Interviewer: What chemical problem does this site on Alba, an archaeal DNA/RNA-binding protein, pose?

Designer: Its helices and loops expose hydrophobic side chains among hydroxyl groups and positive charges, so a binder must cover greasy surface while accommodating polar neighbors. Every structure and binding effect discussed here is a computational prediction, not a measurement.

Interviewer: The target sequence is: MSTDERVYVGSKPILAYVTAVLTAFSRADSVNVMARGRAISSAVDIVEVTRRRFMSDIKVDDISIGTEILGEEGNKRNVSTITIKLSKP

The starting minibinder, of 66 residues, is: DEELYRRVREAMEEVMRANGQPATVEVPPEDDGVAVISLPGSEPVRMTRDELREQLAALEDYLRRQ

In silico complex, binder last:
Amino acid sequence: MSTDERVYVGSKPILAYVTAVLTAFSRADSVNVMARGRAISSAVDIVEVTRRRFMSDIKVDDISIGTEILGEEGNKRNVSTITIKLSKP
Amino acid sequence: DEELYRRVREAMEEVMRANGQPATVEVPPEDDGVAVISLPGSEPVRMTRDELREQLAALEDYLRRQ
Repeated sequence: MSTDERVYVGSKPILAYVTAVLTAFSRADSVNVMARGRAISSAVDIVEVTRRRFMSDIKVDDISIGTEILGEEGNKRNVSTITIKLSKP
Repeated sequence: DEELYRRVREAMEEVMRANGQPATVEVPPEDDGVAVISLPGSEPVRMTRDELREQLAALEDYLRRQ
């Protein structure tokens, strides 16, 4: 059975996440790159660097955007989210 | 630390060459033990020594599984 892996984009340098995607593909057929807020721009950068320089045969199967509500009642705020689904042929 | 930088550079170049996109990677050290990784056409990426060690291990694992 094919497996999915997830890469959660945080504050590390983008090449750390590029390499995490490469490593995830050693164990799985699909990798989801996930980010929120200002990390969304980094998620796109990571996918594009991976595709252009490190694994040109991966495909972007889906890009989903959404909203996550953070905080406690009375002090909630919305944060944008993205999930980029990648696969190898 | 010169050995670490060389190994990261060579590993990245090998992955890019295998992808049909050969390029020269520069990994000059900076003050405070932070290296700068430069890929052509991309913004430079700053990495600490610990981050470089993690990067190398992951790259070597990837290459081994090819």

Each trial mutates the template, meaning the best binder so far. What does p.Val45Leu do in strand 2, where valine rests against Alba's Pro13 and Leu15?

Designer: Predicted affinity decreases. No reliable pose emerges, but leucine may be too long here or less suited to a strand.

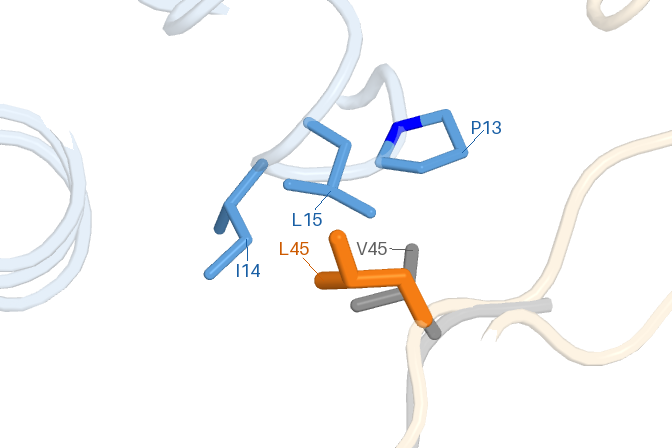
Mutation p.Val45Leu is overlaid on the template's pose near Alba's Pro13 and Leu15, with the old side chain gray, the new orange and target residues blue. Each close-up shows one of several predicted models, with close polar atoms joined by dashes; only those that persist from model to model count as bonds in the text.

Interviewer: The binder's loop residue Leu39 touches Alba's Leu15 and Phe54. What about p.Leu39Val?

Designer: Predicted binding is weaker, and the binder's placement is uncertain. Valine may be too short to bridge those hydrophobic residues.

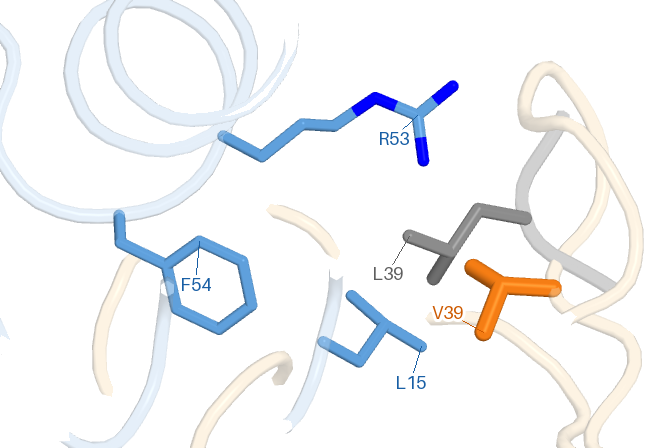
Mutation p.Leu39Val appears with Alba's Leu15, Arg53 and Phe54.

Interviewer: In helix 2, p.Gln55Val replaces a glutamine that contacts Alba's Leu15 and Thr19, hydrogen bonding to the former's backbone and to the latter. The result?

Designer: Predicted affinity increases, and this becomes the template. Valine touches Alba's Thr19, while binder Met12 gains Alba's Leu15 and Phe54. A compact nonpolar group may suit this patch enough to offset the lost hydrogen bonds.

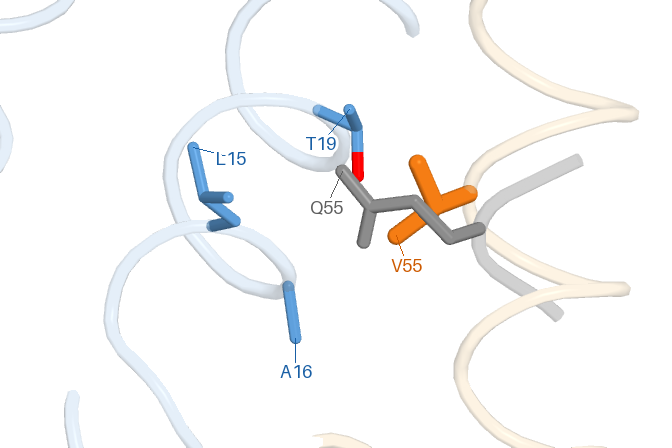
Mutation p.Gln55Val appears with Alba's Leu15, Ala16 and Thr19.

Interviewer: What about p.Asn19Tyr, p.Val45Ile and p.Glu51Ile together? In helix 1, Asn19 hydrogen bonds to Alba's backbone at Arg53 and Ser56. Val45 meets Alba's Pro13, Ile14 and Leu15, and Glu51 in helix 2 touches that proline.

Designer: The calculation strongly disfavors them and gives no dependable pose. Tyrosine probably cannot reproduce the amide's bonds, though no mutation is isolated.

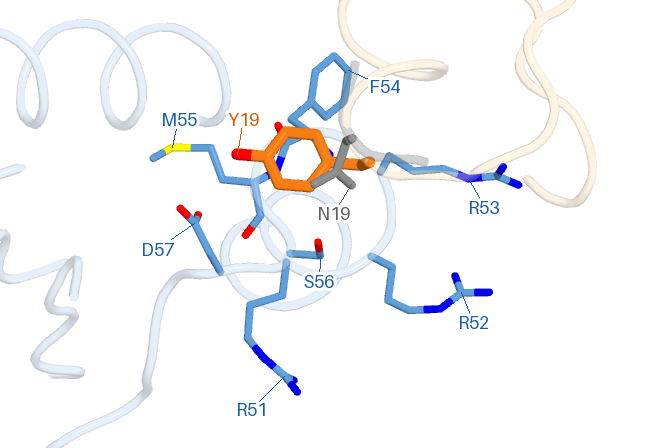
Mutation p.Asn19Tyr is overlaid on the template's pose beside Alba's Arg51 through Asp57.

Interviewer: And p.Val45Ser with p.Met47Glu? Both original strand 2 residues lie against Alba's Pro13 and Leu15.

Designer: The modelled interaction gets much weaker, with no clear placement. Covering hydrophobic surface with polar groups probably strips away their water without compensation.

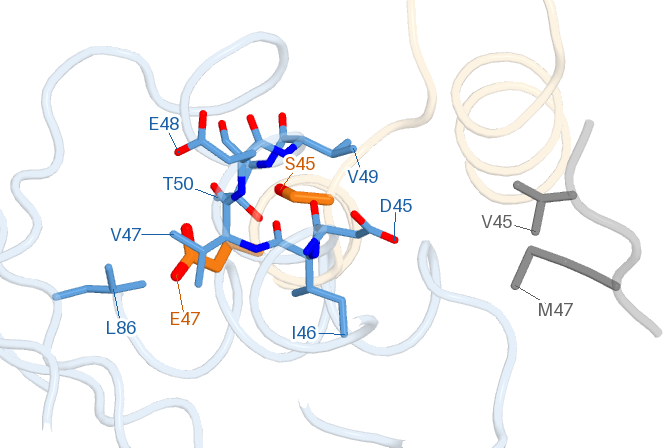
Mutations p.Val45Ser and p.Met47Glu are overlaid on the template's pose, with Alba's Asp45 through Thr50 and Leu86 drawn.

Interviewer: Binder loop residue Gln21 grazes Alba's Arg52 and Arg53, and Ala58 in helix 2 touches Alba's Thr19. How do p.Gln21Glu and p.Ala58Asn fare?

Designer: Predicted binding is much stronger, and both enter the template. Asn58 hydrogen bonds to Alba's Thr19 and touches its Thr23, to which binder Asp61 now bonds. Binder Val55 shifts to Alba's Ala16. Glu21 still only grazes the arginines, but charge attraction could contribute alongside the new bonds.

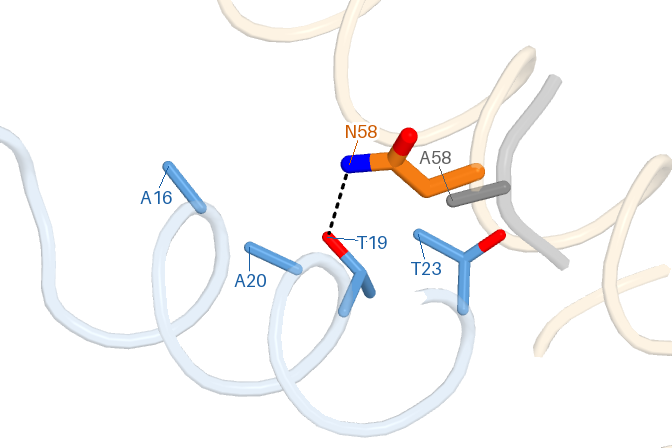
Mutation p.Ala58Asn appears with Alba's Ala16, Thr19, Ala20 and Thr23.

Interviewer: Next door, the binder's Leu59 leans on Alba's Thr19. What follows from p.Leu59Gln?

Designer: Predicted affinity decreases sharply, leaving the pose unresolved. Leucine may be needed to cover the threonine's methyl group or to support the binder's own core.

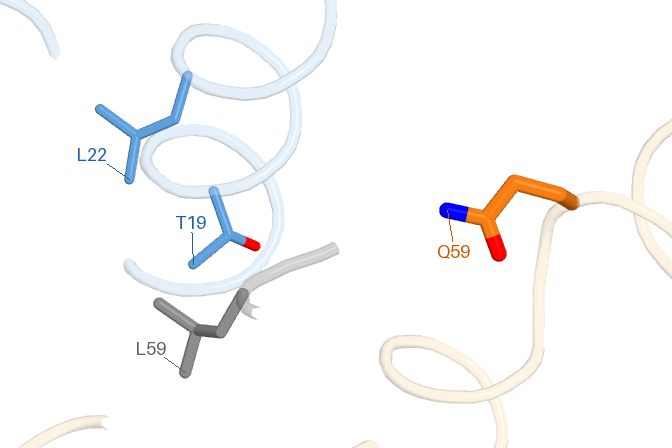
Mutation p.Leu59Gln is overlaid on the template's pose near Alba's Thr19 and Leu22.

Interviewer: Consider p.Val15Thr, p.Asn19Thr and p.Pro40Thr. In helix 1, Val15 touches Alba's Phe54 and Asn19 spans its Arg53 through Ser56. The backbone of loop residue Pro40 bonds to that arginine.

Designer: This set is heavily disfavored by the calculation. Thr15 and Thr40 preserve their contacts, but Thr19 loses Alba's Met55 and Ser56. Its shorter reach is a plausible cause, although the other mutations may matter.

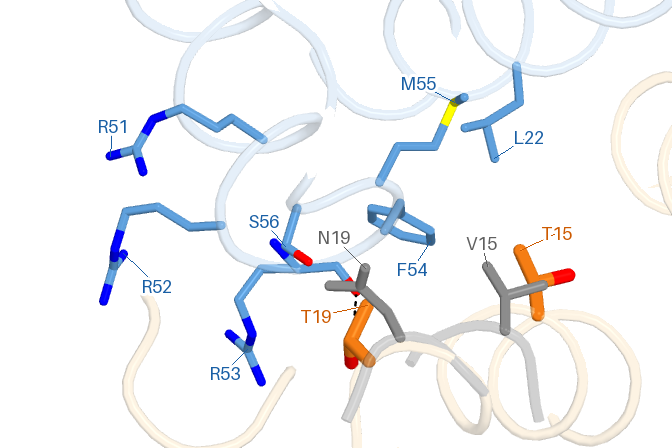
Mutations p.Asn19Thr and p.Val15Thr appear with Alba's Leu22 and Arg51 through Ser56.

Interviewer: What of p.Met16Trp with p.Glu21Asp? Met16 in helix 1 covers Alba's Arg53 and Phe54, while Glu21 skims Alba's Arg52 and Arg53.

Designer: Predicted binding is far weaker, without a trustworthy pose. Tryptophan may crowd the site, but its effect cannot be separated from that of shortening the acid.

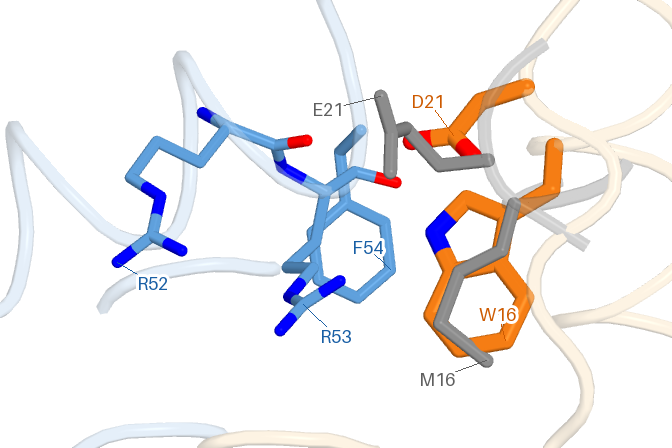
Mutations p.Met16Trp and p.Glu21Asp appear with Alba's Arg52, Arg53 and Phe54.

Interviewer: In helix 2, Asp61 hydrogen bonds to Alba's Thr23. What does p.Asp61His do?

Designer: Predicted affinity is essentially unchanged, so aspartate stays. Histidine touches that threonine and bonds to Alba's Ser26, apparently an even trade.

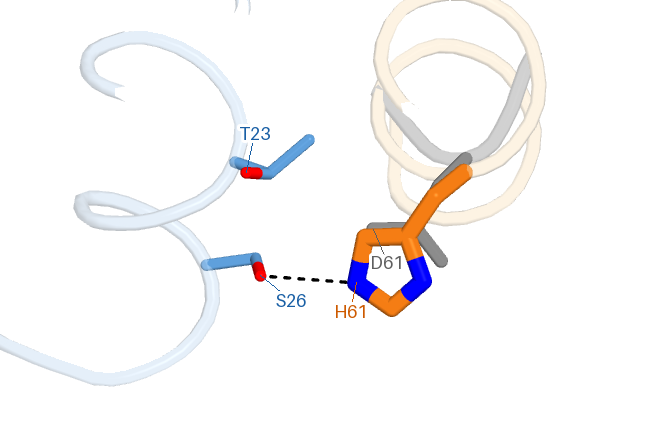
Mutation p.Asp61His appears with Alba's Thr23 and Ser26.

Interviewer: And p.Glu51Arg, where the glutamate rests on Alba's Pro13?

Designer: The modelled interaction gets far weaker, and no placement is convincing. Reversing the charge near Alba's Lys12 may create repulsion.

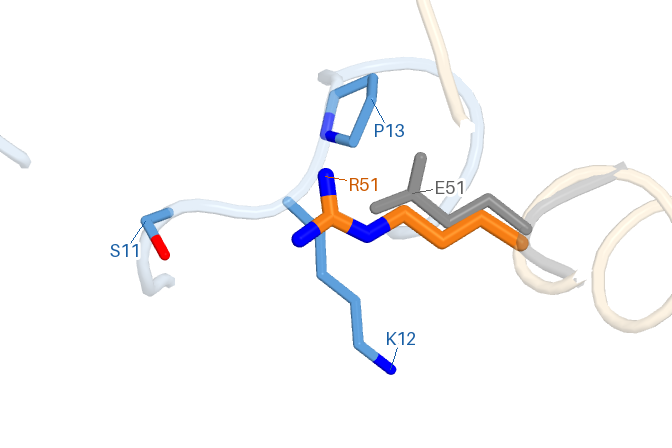
Mutation p.Glu51Arg is overlaid on the template's pose near Alba's Ser11, Lys12 and Pro13.

Interviewer: How about p.Asn19Asp with p.Asn58Met? The first asparagine bonds to Alba's Arg53 and Ser56, the second to its Thr19.

Designer: Predicted affinity decreases greatly, and the contacts cannot be assigned reliably. Neither new side chain can donate a hydrogen bond as an amide does, so either could be responsible.

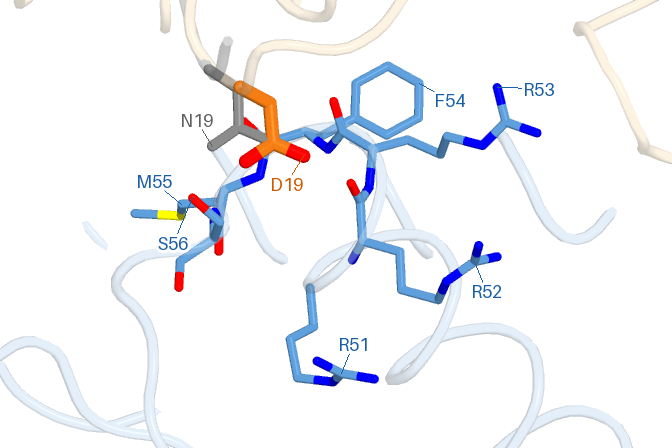
Mutation p.Asn19Asp is overlaid on the template's pose beside Alba's Arg51 through Ser56.

Interviewer: The binder's loop residue Ser38 has no consistent contact with Alba. What happens with p.Ser38Ile?

Designer: It is favored by the calculation and joins the template. Isoleucine makes no lasting contact either, so direct contacts do not explain this. Binder Ser42 gains a hydrogen bond to Alba's Arg53, perhaps because the loop settles differently.

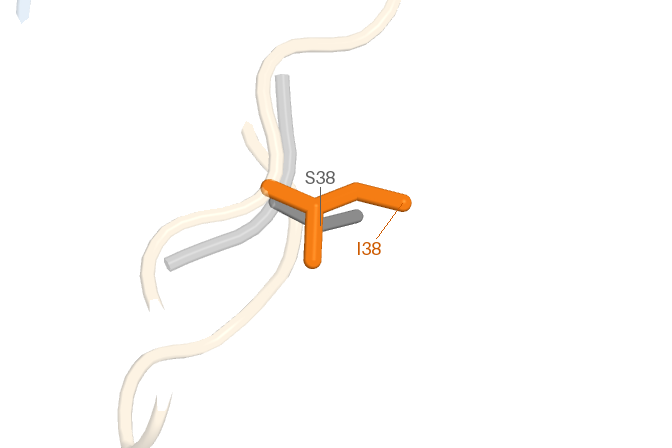
Mutation p.Ser38Ile appears with no target residue close enough to draw.

Interviewer: Take p.Met16Leu, p.Ser42Glu and p.Asp61Glu. The methionine covers Alba's Arg53 and Phe54, the serine bonds to that arginine, and the aspartate to Alba's Thr23.

Designer: The modelled interaction gets stronger, and all three carry forward. Leu16 keeps methionine's contacts, Glu42 forms salt bridges with Alba's Arg52 and Arg53, and Glu61 forms one with its Arg27. Glutamate's reach and charge probably suit these arginines, though the credit belongs to the set.

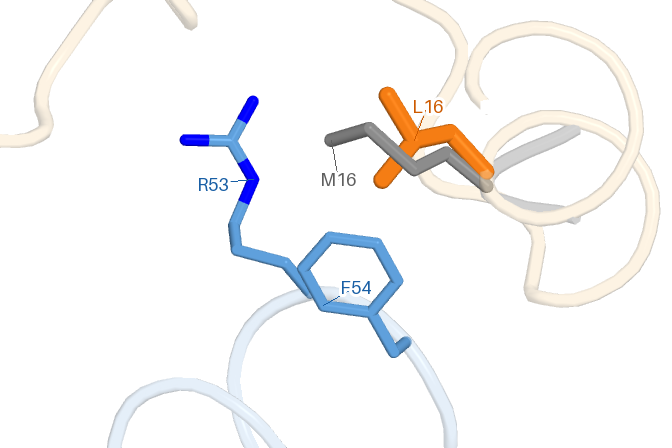
Mutation p.Met16Leu appears with Alba's Arg53 and Phe54.

Interviewer: What about p.Leu16Tyr, p.Pro40Tyr and p.Tyr62Leu? Leu16 meets Alba's Arg53 and Phe54, Pro40's backbone bonds to that arginine, and Tyr62 in helix 2 touches Alba's Leu22 and Met55.

Designer: Predicted binding is much weaker. Both new tyrosines retain the old contacts, but Leu62 loses Alba's Met55, and binder Asn19 loses Alba's Phe54, Met55 and the Ser56 backbone. Redistributing bulk may dislodge that asparagine.

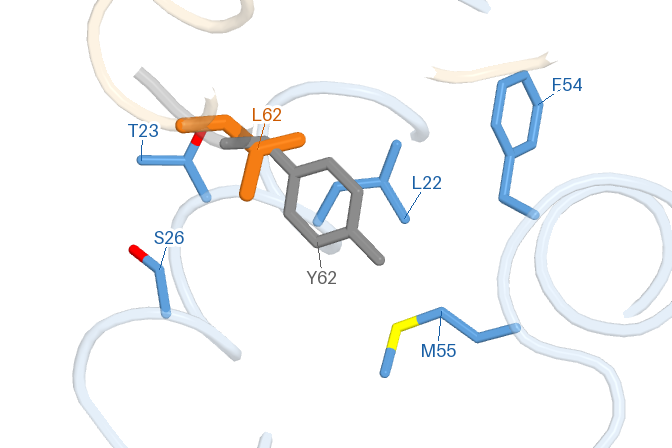
Mutation p.Tyr62Leu appears with Alba's Leu22, Thr23, Ser26, Phe54 and Met55.

Interviewer: And p.Leu16Met with p.Val55Met? The leucine lies on Alba's Arg53 and Phe54, the valine on its Ala16.

Designer: The calculation disfavors the pair. Met16 keeps the same partners, Met55 reaches Alba's Leu15 and Thr19, and binder Glu54 loses its packing against Alba's Lys12. The longer chain may nudge helix 2, or either methionine's flexibility may carry a cost.

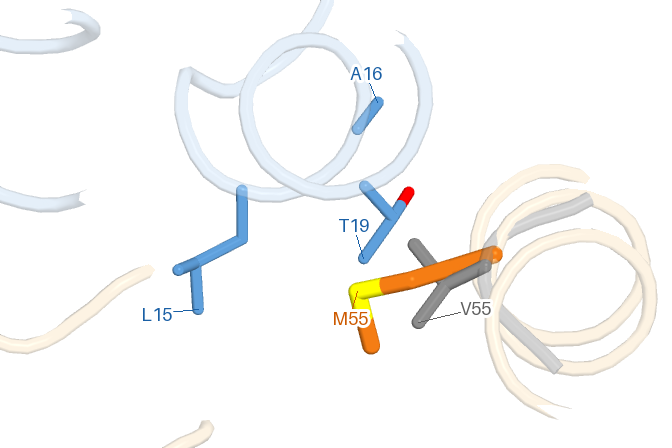
Mutation p.Val55Met appears with Alba's Leu15, Ala16 and Thr19.

Interviewer: In strand 1, Ile37 touches Alba's Leu15. What does p.Ile37Val do?

Designer: Predicted binding stays about level, and the template keeps isoleucine. Valine reaches the same leucine, suggesting that the extra carbon matters little.

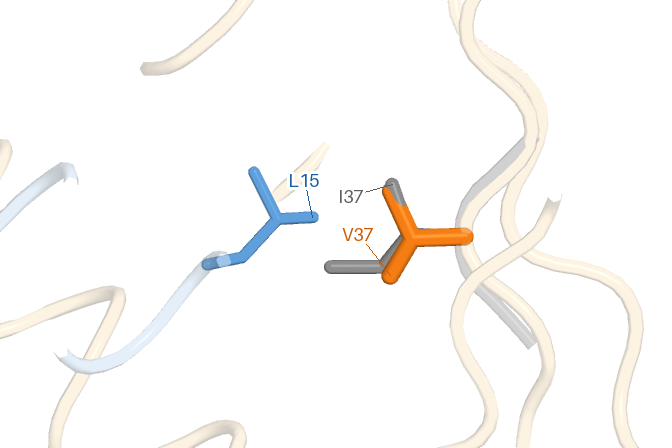
Mutation p.Ile37Val appears with Alba's Leu15.

Interviewer: Which design is best overall?

Designer: The one carrying p.Met16Leu, p.Gln21Glu, p.Ser38Ile, p.Ser42Glu, p.Gln55Val, p.Ala58Asn and p.Asp61Glu. Its predicted binding is far stronger than the starting design's, and its interface is modelled with confidence.

Its sequence is: DEELYRRVREAMEEVLRANGEPATVEVPPEDDGVAVIILPGEEPVRMTRDELREVLANLEEYLRRQ

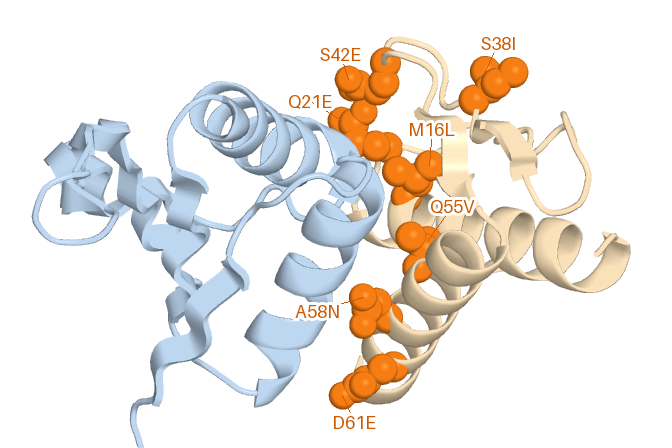
The final complex shows Alba in pale blue and the binder in pale orange, with side chains that differ from the start as orange spheres.

Interviewer: What does this target want from a binder?

Designer: The predictions favor a hydrophobic center of moderately sized side chains. Binder Met12, Leu16 and Leu39 cover Alba's Phe54, while Ile37, Val45, Met47 and a compact Val55 cover the patch formed by Alba's Pro13, Leu15 and Ala16. Binder Leu59 meets Alba's Thr19, and the aromatic Tyr62 spans Alba's Leu22 and Met55.

Around that center, they favor amides and acids. Binder Asn19 bonds to Alba's backbone, and Asn58 lies against Alba's threonines. Glutamates at binder positions 42, 54 and 61 pair with Alba's Arg52 and Arg53, Lys12, and Arg27, respectively.

On the binder, they disfavor leucine at 45, valine at 39, glutamine at 59 and arginine at 51. With less certainty, because the mutations come in groups, they also argue against large aromatics at 16, polar residues at 45 and 47, and replacing Asn19.